# An antibody Fv against a helix-turn-helix protein

The starting antibody covered a mostly helical surface on a helix-turn-helix protein from the Terrabacteria group, where hydrophobic side chains lay among several glutamates and an arginine.

Target sequence: MLFGDYIRELRKARELTQDQLSNLTGIKKPYISRLENNHDNPPSEELLIRLAEALEVETYELILKAGKVPEDFKNLIIYDPEVYTFLVKKIKQSK

Starting antibody: VH: EVQLQQSGAELVKPGASVKLSCKASGYTLTNDYMHWVKQRPGRGLEWIGRINTNNGKTKYNLKFKSKATLTVDKPSSTAYMQLSSLTSEDSAVYYCARPFGLFLDEFAYWGQGTTLTVSS VL: QAVVTQESALTTSPGETVTLTCRSSTGAISKVLGANWVQEKPRHLFTGLIGGSNNRVPGVPARFSGSLIGNKAALTITGAQTEDEAIYFCALYLKGQQVFGGGTKLTVL

In silico complex, binder last:
């Protein structure tokens, strides 16, 4: 399922129109339409945070679903050696 | 691991208010939502509402909108539910619950429950 | 008002496959949101089992699986064990709210 399809199905499941989602997020309706039709790259993390709130989805879940790594995850990898070591261990185990 | 520790049992009089707490600990990928659920014997589970723990925004079951008030204290990782104008119908076990957060789930992890007895 | 209906009780035996059902009164269950399945063991011990479409909460045994067809969600236990004797609740997102079923008491003899 492409990201735009996922957003459209979530919006429908929450019984929201594109206008209602636009009002909840402050994202212009033409942009929402292009997003749902997979015409653009996935939104910035800032817009994904707004979409996650309006669609009642965990913030990190939606960012990851968009194929992006949350800024908080990047910071953990950079600044917490336990996180870095764990990830390297898991990568080695998968190869 | 993820743990939800709820406050102790309460015995209160009709007409009073009570504030129940749910302290979260352990690792999570995201912790945007906390749910509250009521259980009475023979009546199953009733969803009371949920709160977004990042911004404090709430959604309520319409049945509970005038009964329950959900709040969160982010520094202590503690969610609260205040129940007002208590009657015998409010006697129940109350749970907090939260999602795992990676597959649109809602009720992965549960607190141990708080027993509320409203006694005249 | 939205209603979620479950069997009140089911009996199975160790090693058998059993399916618990969860039916919405208001139409098809969203394939994206799915259903939540929760287990209650004695002394109010609640554990999430399945969320979304068919995603096991980490630590839940592989014998538990979920499925969705139309207005029905199902929890299947493939090779039931005596420790699976419990009450099972489902929850569905209906008309902006989470709605629990009445729960199914599963007996494993």
């Amino acid at each position: 399922m492409l990201f735009g399809d996922y957003i459209r199905e979530l919006r429908k499941a929450r019984e929201l129109t594109q206008d209602q989602l636009s009002n909840l997020t402050g994202i212009k309706k033409p942009y929402i339409s292009r997003l749902e039709n997979n015409h653009d790259n996935p939104p910035s993390e800032e817009l994904l945070i707004r979409l996650a709130e309006a669609l009642e989805v965990e913030t990190y879940e939606l960012i990851l679903k968009a194929g992006k790594v949350p800024e908080d995850f990047k910071n953990l990898i950079i600044y917490d050696p336990e996180v870095y070591t764990f990830l390297v261990k898991k990568i080695k185990q998968s190869k | 691991e993820v743990q939800l520790q709820q406050s102790g049992a309460e015995l209160v009089k009709p007409g009073a208010s009570v504030k129940l707490s749910c302290k979260a600990s352990g690792y999570t990928l995201t912790n945007d939502y906390m749910h509250w659920v009521k259980q009475r014997p023979g009546r199953g589970l009733e969803w009371i509402g949920r709160i977004n723990t990042n911004n404090g925004k709430t959604k309520y079951n319409l049945k509970f909108k005038s009964k329950a008030t959900l709040t969160v204290d982010k520094p202590s990782s503690t969610a609260y539910m205040q129940l007002s104008s208590l009657t015998s119908e409010d006697s129940a076990v109350y749970y907090c619950a939260r999602p795992f957060g990676l597959f649109l789930d809602e009720f992965a992890y549960w607190g141990q429950g708080t027993t509320l007895t409203v006694s005249s | 008002q939205a209603v979620v209906t479950q069997e009140s009780a089911l009996t199975t035996s160790p090693g058998e496959t059993v399916t618990l059902t969860c039916r919405s009164s208001t139409g098809a269950i969203s394939k994206v949101l799915g259903a939540n399945w929760v287990q209650e063991k004695p002394r109010h011990l609640f554990t999430g089992l399945i969320g979304g479409s068919n995603n096991r909460v980490p630590g839940v045994p592989a014998r538990f699986s979920g499925s969705l067809i139309g207005n029905k969600a199902a929890l299947t236990i493939t090779g039931a064990q005596t420790e699976d004797e419990a009450i099972y609740f489902c929850a569905l997102y209906l008309k902006g709210q989470q709605v629990f079923g009445g729960g199914t008491k599963l007996t494993v003899l």

Every structure and binding effect here was predicted by computer, and none was measured. Residues are numbered sequentially along each chain, without an antibody numbering scheme. Each design was compared with the parent sequence, the best one so far.

Design 1. For heavy-chain L29V and G101T with light-chain S30K, predicted binding was much lower. The new valine packed on target Y60 and the lysine on target A13, but heavy-chain D32 lost hydrogen bonds to target E58 and T59. The threonine, like the glycine before it, only grazed the target.

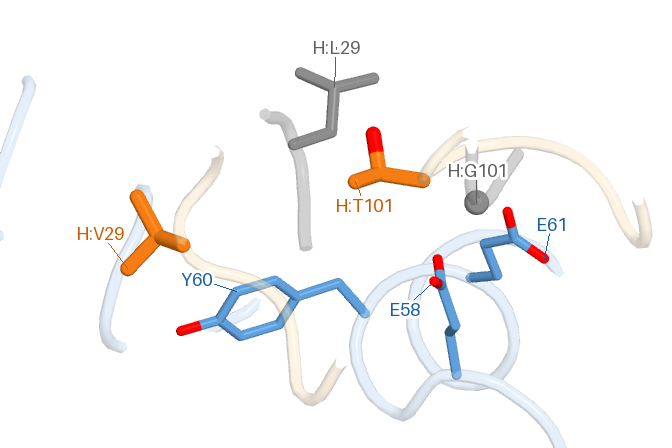
Heavy-chain L29V and G101T near target E58, Y60 and E61, with old side chains gray, new ones orange and target residues blue. Dashes in these pictures mark polar contacts in a single prediction; only those that persist from model to model count as bonds in the text.

Design 2. When heavy-chain L29F and L104I were modeled, the complex was destabilized. Heavy-chain L104, in CDR-H3, had packed on target Y6, L10, V57 and E61. In a shifted pose, isoleucine reached only target E56 and V57, and the new phenylalanine found no steady contact. Reduced hydrophobic burial may explain the loss.

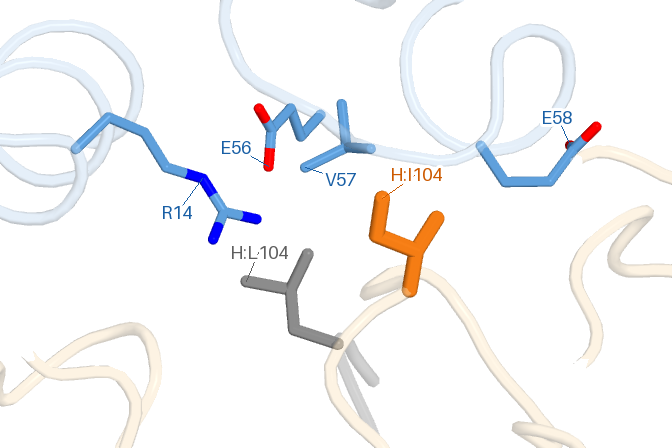
Heavy-chain L104I near target R14, E56, V57 and E58.

Design 3. For heavy-chain L29N, N52T and L104Q, the computed verdict was unfavorable. Glutamine hydrogen-bonded to target Y6 and E61 but gave up the leucine's packing, probably a poor trade on a partly hydrophobic patch. The other two new residues made no steady contact.

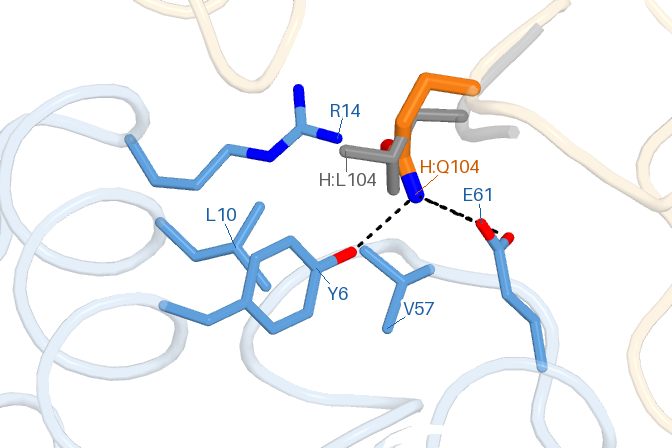
Heavy-chain L104Q near target Y6, L10, V57 and E61.

Design 4. Checked in silico, heavy-chain L102F with light-chain V57I and G96N looked like an upgrade. The leucine had only brushed the target, whereas phenylalanine packed on target Y6, V57, E61, L62 and K65 and made a backbone hydrogen bond with E58. The pose shifted, with heavy-chain L104 now bonded to the backbone of target E56. Burying the ring was the likeliest benefit, since the light-chain mutations added little contact. This became the parent sequence.

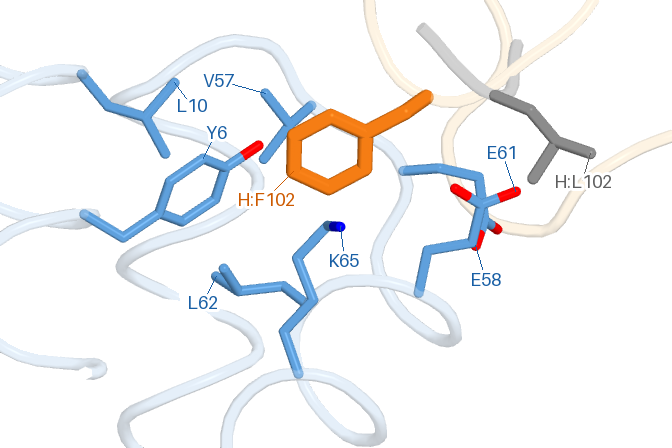
Heavy-chain L102F among target Y6, V57, E61, L62 and K65.

Design 5. Relative to the parent sequence, heavy-chain N31R and D105W with light-chain L33V weakened the predicted association. Tryptophan contacted target E56 but gave up the aspartate's salt bridge to target R14. The shorter valine also lost R14, and the new arginine hardly engaged. Losing these holds on R14 plausibly hurt.

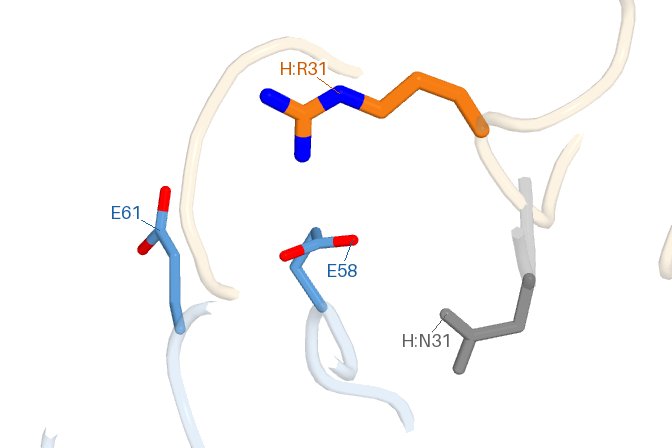
Heavy-chain N31R near target E58 and E61.

Design 6. The variant with heavy-chain R50K and N55G and light-chain L94T showed poorer predicted binding. In CDR-H2, lysine kept the salt bridge to target E56 but sat near the like charge of target R14. Glycine could not keep the asparagine's hydrogen bond to target E53, and heavy-chain K57 lost its salt bridge there too.

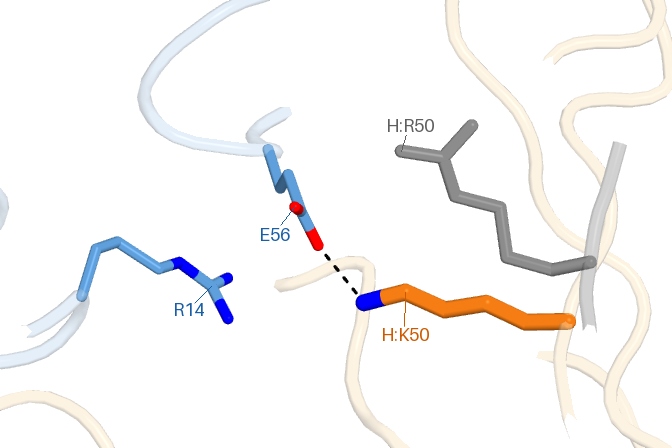
Heavy-chain R50K near target R14 and E56.

Design 7. For light-chain S30L, V32M and Y93R, predicted binding was much lower. The original residues had packed on target A13, E9 and R14, respectively. The variant could not be placed reliably, so crowding in CDR-L1 and repulsion from target R14 remained guesses.

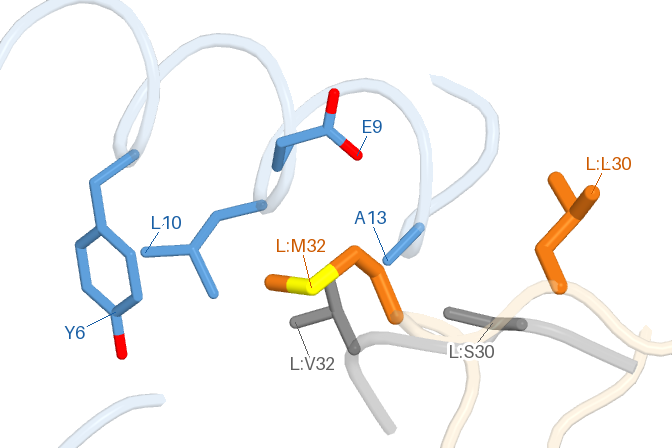
Light-chain V32M and S30L laid onto the parent's pose near target Y6, E9, L10 and A13.

Design 8. When heavy-chain N55Q and F102T were modeled, the complex was destabilized. Glutamine preserved the hydrogen bond to target E53. Threonine kept the backbone bond with target E58 but packed only on E61, which suggested that the ring's broad contact had mattered.

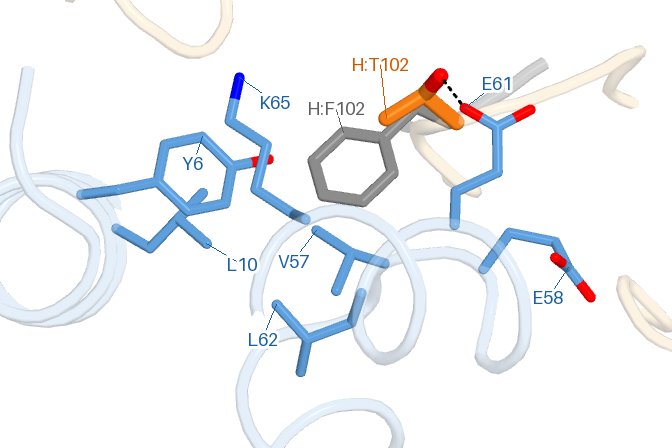
Heavy-chain F102T near target Y6, V57, E58 and E61.

Design 9. For heavy-chain K57Y and G101Y with light-chain Y93D, the computed verdict was strongly unfavorable. Aspartate formed a salt bridge with target R14, and heavy-chain Y101 packed on target E58. However, the lysine's salt bridge to target E53 vanished, the pose shifted, and heavy-chain F102 left target Y6 and V57. Those losses apparently outweighed the gains.

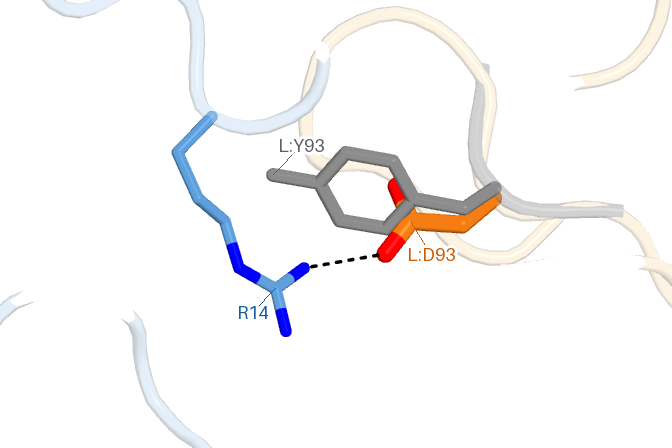
Light-chain Y93D beside target R14.

Design 10. Checked in silico, heavy-chain L104F and D105T with light-chain Y93F looked like a large downgrade. Both new rings packed on target R14, but threonine could not maintain the salt bridge to it. Heavy-chain position 104 also lost its backbone bond with target E56. Extra aromatic packing seemed a poor substitute for these polar links.

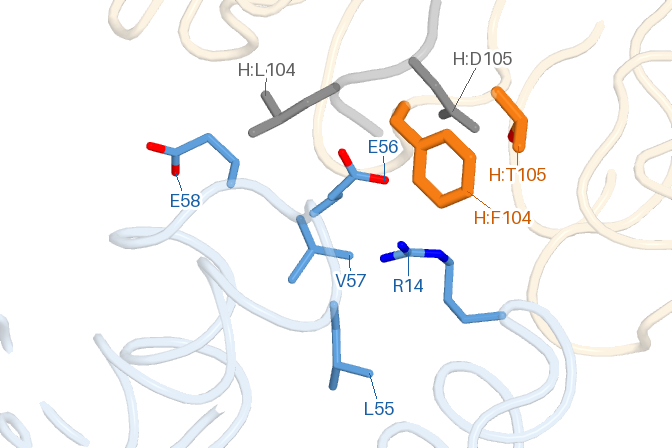
Heavy-chain L104F and D105T near target R14, E56 and V57.

Design 11. Relative to the parent sequence, heavy-chain L104G with light-chain L33D and Y93F greatly weakened the predicted association. No trustworthy pose emerged. The heavy-chain leucine had packed on target E56, V57 and E58, and the light-chain one on A13 and R14, so removing both may have cost too much packing.

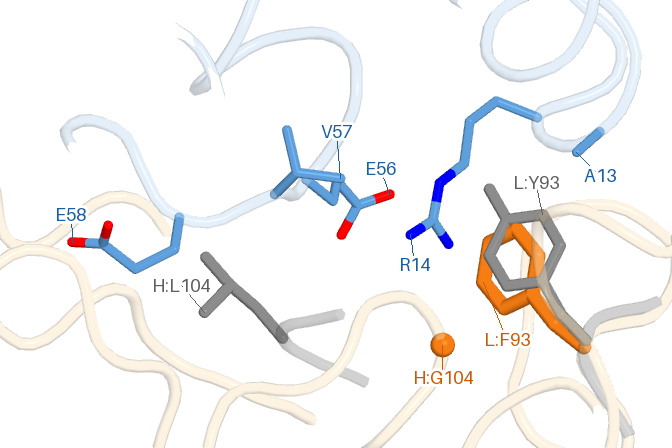
Heavy-chain L104G and light-chain Y93F laid onto the parent's pose near target R14, E56 and V57.

Design 12. The light-chain L33I and Y93F variant showed much poorer predicted binding. Isoleucine kept target A13 but lost R14, while phenylalanine still packed on R14 without the tyrosine's hydroxyl. These modest contact changes did not fully explain so large a drop.

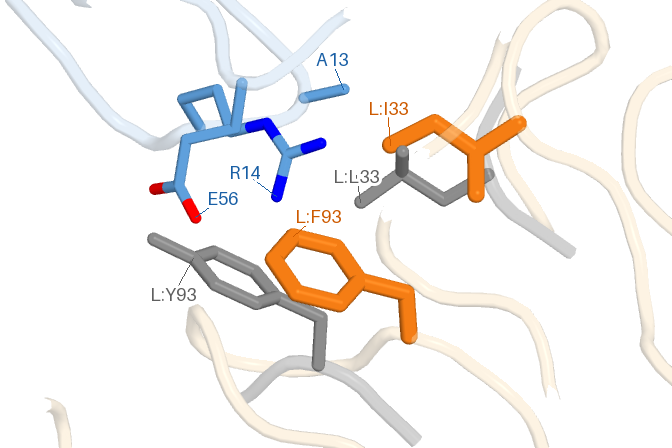
Light-chain Y93F and L33I near target A13, R14 and E56.

Design 13. For heavy-chain L29N and L104K with light-chain N96R, predicted binding was about steady. Lysine kept the backbone bond with target E56 and packed on E56 and V57, probably because its long stem can mimic leucine. Arginine added hydrogen bonds to target E15 and Q20, with no net benefit to the design. The parent sequence was kept.

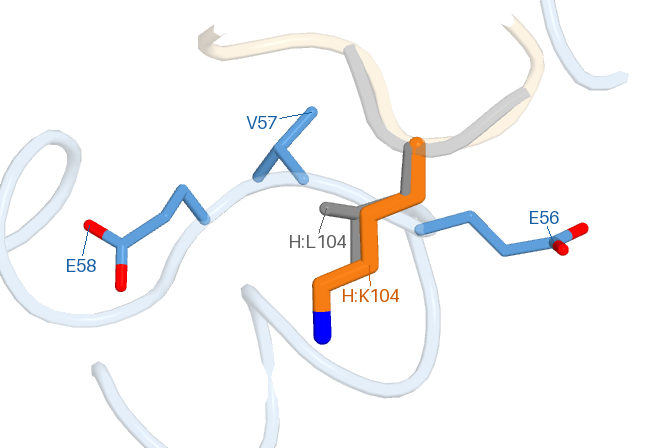
Heavy-chain L104K near target E56, V57 and E58.

Design 14. When heavy-chain E106S and light-chain L94V were modeled, the complex was stabilized. Neither glutamate nor serine made steady target contact, and valine, like leucine, only skimmed target E15. Heavy-chain F103 gained packing on target L10, but so it had in design 13. Removing a negative charge facing an acidic target might have helped, though the contacts left the cause open. Both mutations entered the parent sequence.

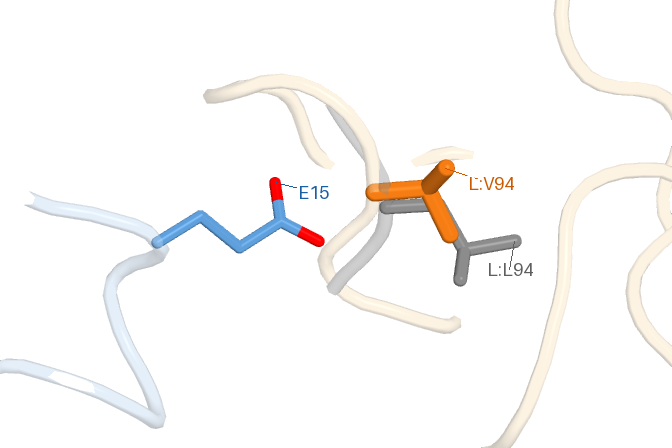
Light-chain L94V near target E15.

Design 15. For heavy-chain F102E and L104K, the computed verdict was unfavorable. Glutamate gained a hydrogen bond to target Y6 and a salt bridge to K65, but surrendered the ring's packing. Lysine again kept the leucine's contacts, so suspicion fell mainly on F102E.

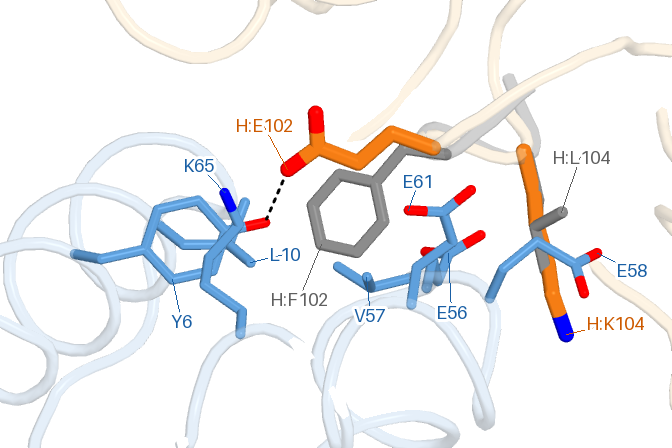
Heavy-chain F102E and L104K near target Y6, E56, V57 and K65.

Design 16. Checked in silico, light-chain K95R, N96F and Q98K looked like an upgrade. In CDR-L3, phenylalanine packed on target E15 and L16, where asparagine had made only glancing contact. Arginine kept a backbone hydrogen bond to target E15, the new lysine made no steady contact, and light-chain Y93 gained a hydrogen bond to the backbone of target R14. The ring plausibly helped, although it was not tested alone. All three mutations were kept.

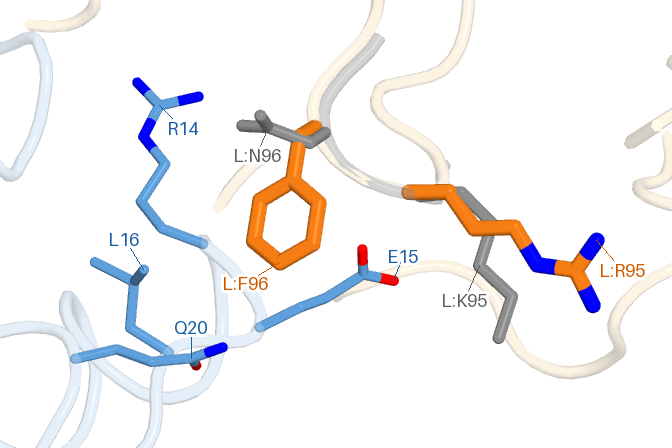
Light-chain N96F and K95R near target R14, E15, L16 and Q20.

Design 16 was the best overall, with far better predicted binding than the start and a confidently modeled interface. It carried heavy-chain L102F and E106S, and light-chain V57I, L94V, K95R, G96F and Q98K.

Final antibody: VH: EVQLQQSGAELVKPGASVKLSCKASGYTLTNDYMHWVKQRPGRGLEWIGRINTNNGKTKYNLKFKSKATLTVDKPSSTAYMQLSSLTSEDSAVYYCARPFGFFLDSFAYWGQGTTLTVSS VL: QAVVTQESALTTSPGETVTLTCRSSTGAISKVLGANWVQEKPRHLFTGLIGGSNNRIPGVPARFSGSLIGNKAALTITGAQTEDEAIYFCALYVRFQKVFGGGTKLTVL

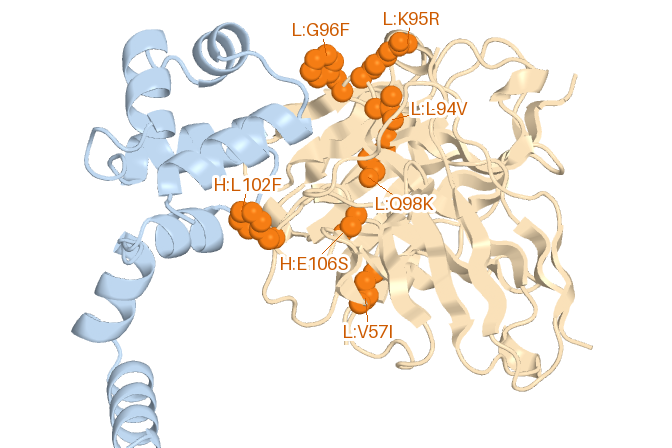
The final complex, with the target pale blue, the antibody pale orange and mutated side chains as orange spheres.

Mutations always came in groups, so lessons about single positions are inferences. The predictions favored phenylalanine at heavy-chain 102, covering target Y6, L10, V57, L62 and the stems of E61 and K65, with heavy-chain F103 alongside. At heavy-chain 104 they favored leucine, or tolerated lysine, packed on target V57 with its backbone bonded to E56.

Around that center, they favored polar partners: heavy-chain R50 and K59 for target E56, heavy-chain N55 and K57 for target E53, and heavy-chain D105 for target R14. On the light chain, they favored L33 and Y93 against target R14, and a ring at 96 over target E15 and L16.

The changes to avoid, by these predictions, were small or charged replacements for heavy-chain F102, loss of the acid at heavy-chain 105, and even conservative swaps at light-chain 33 and 93.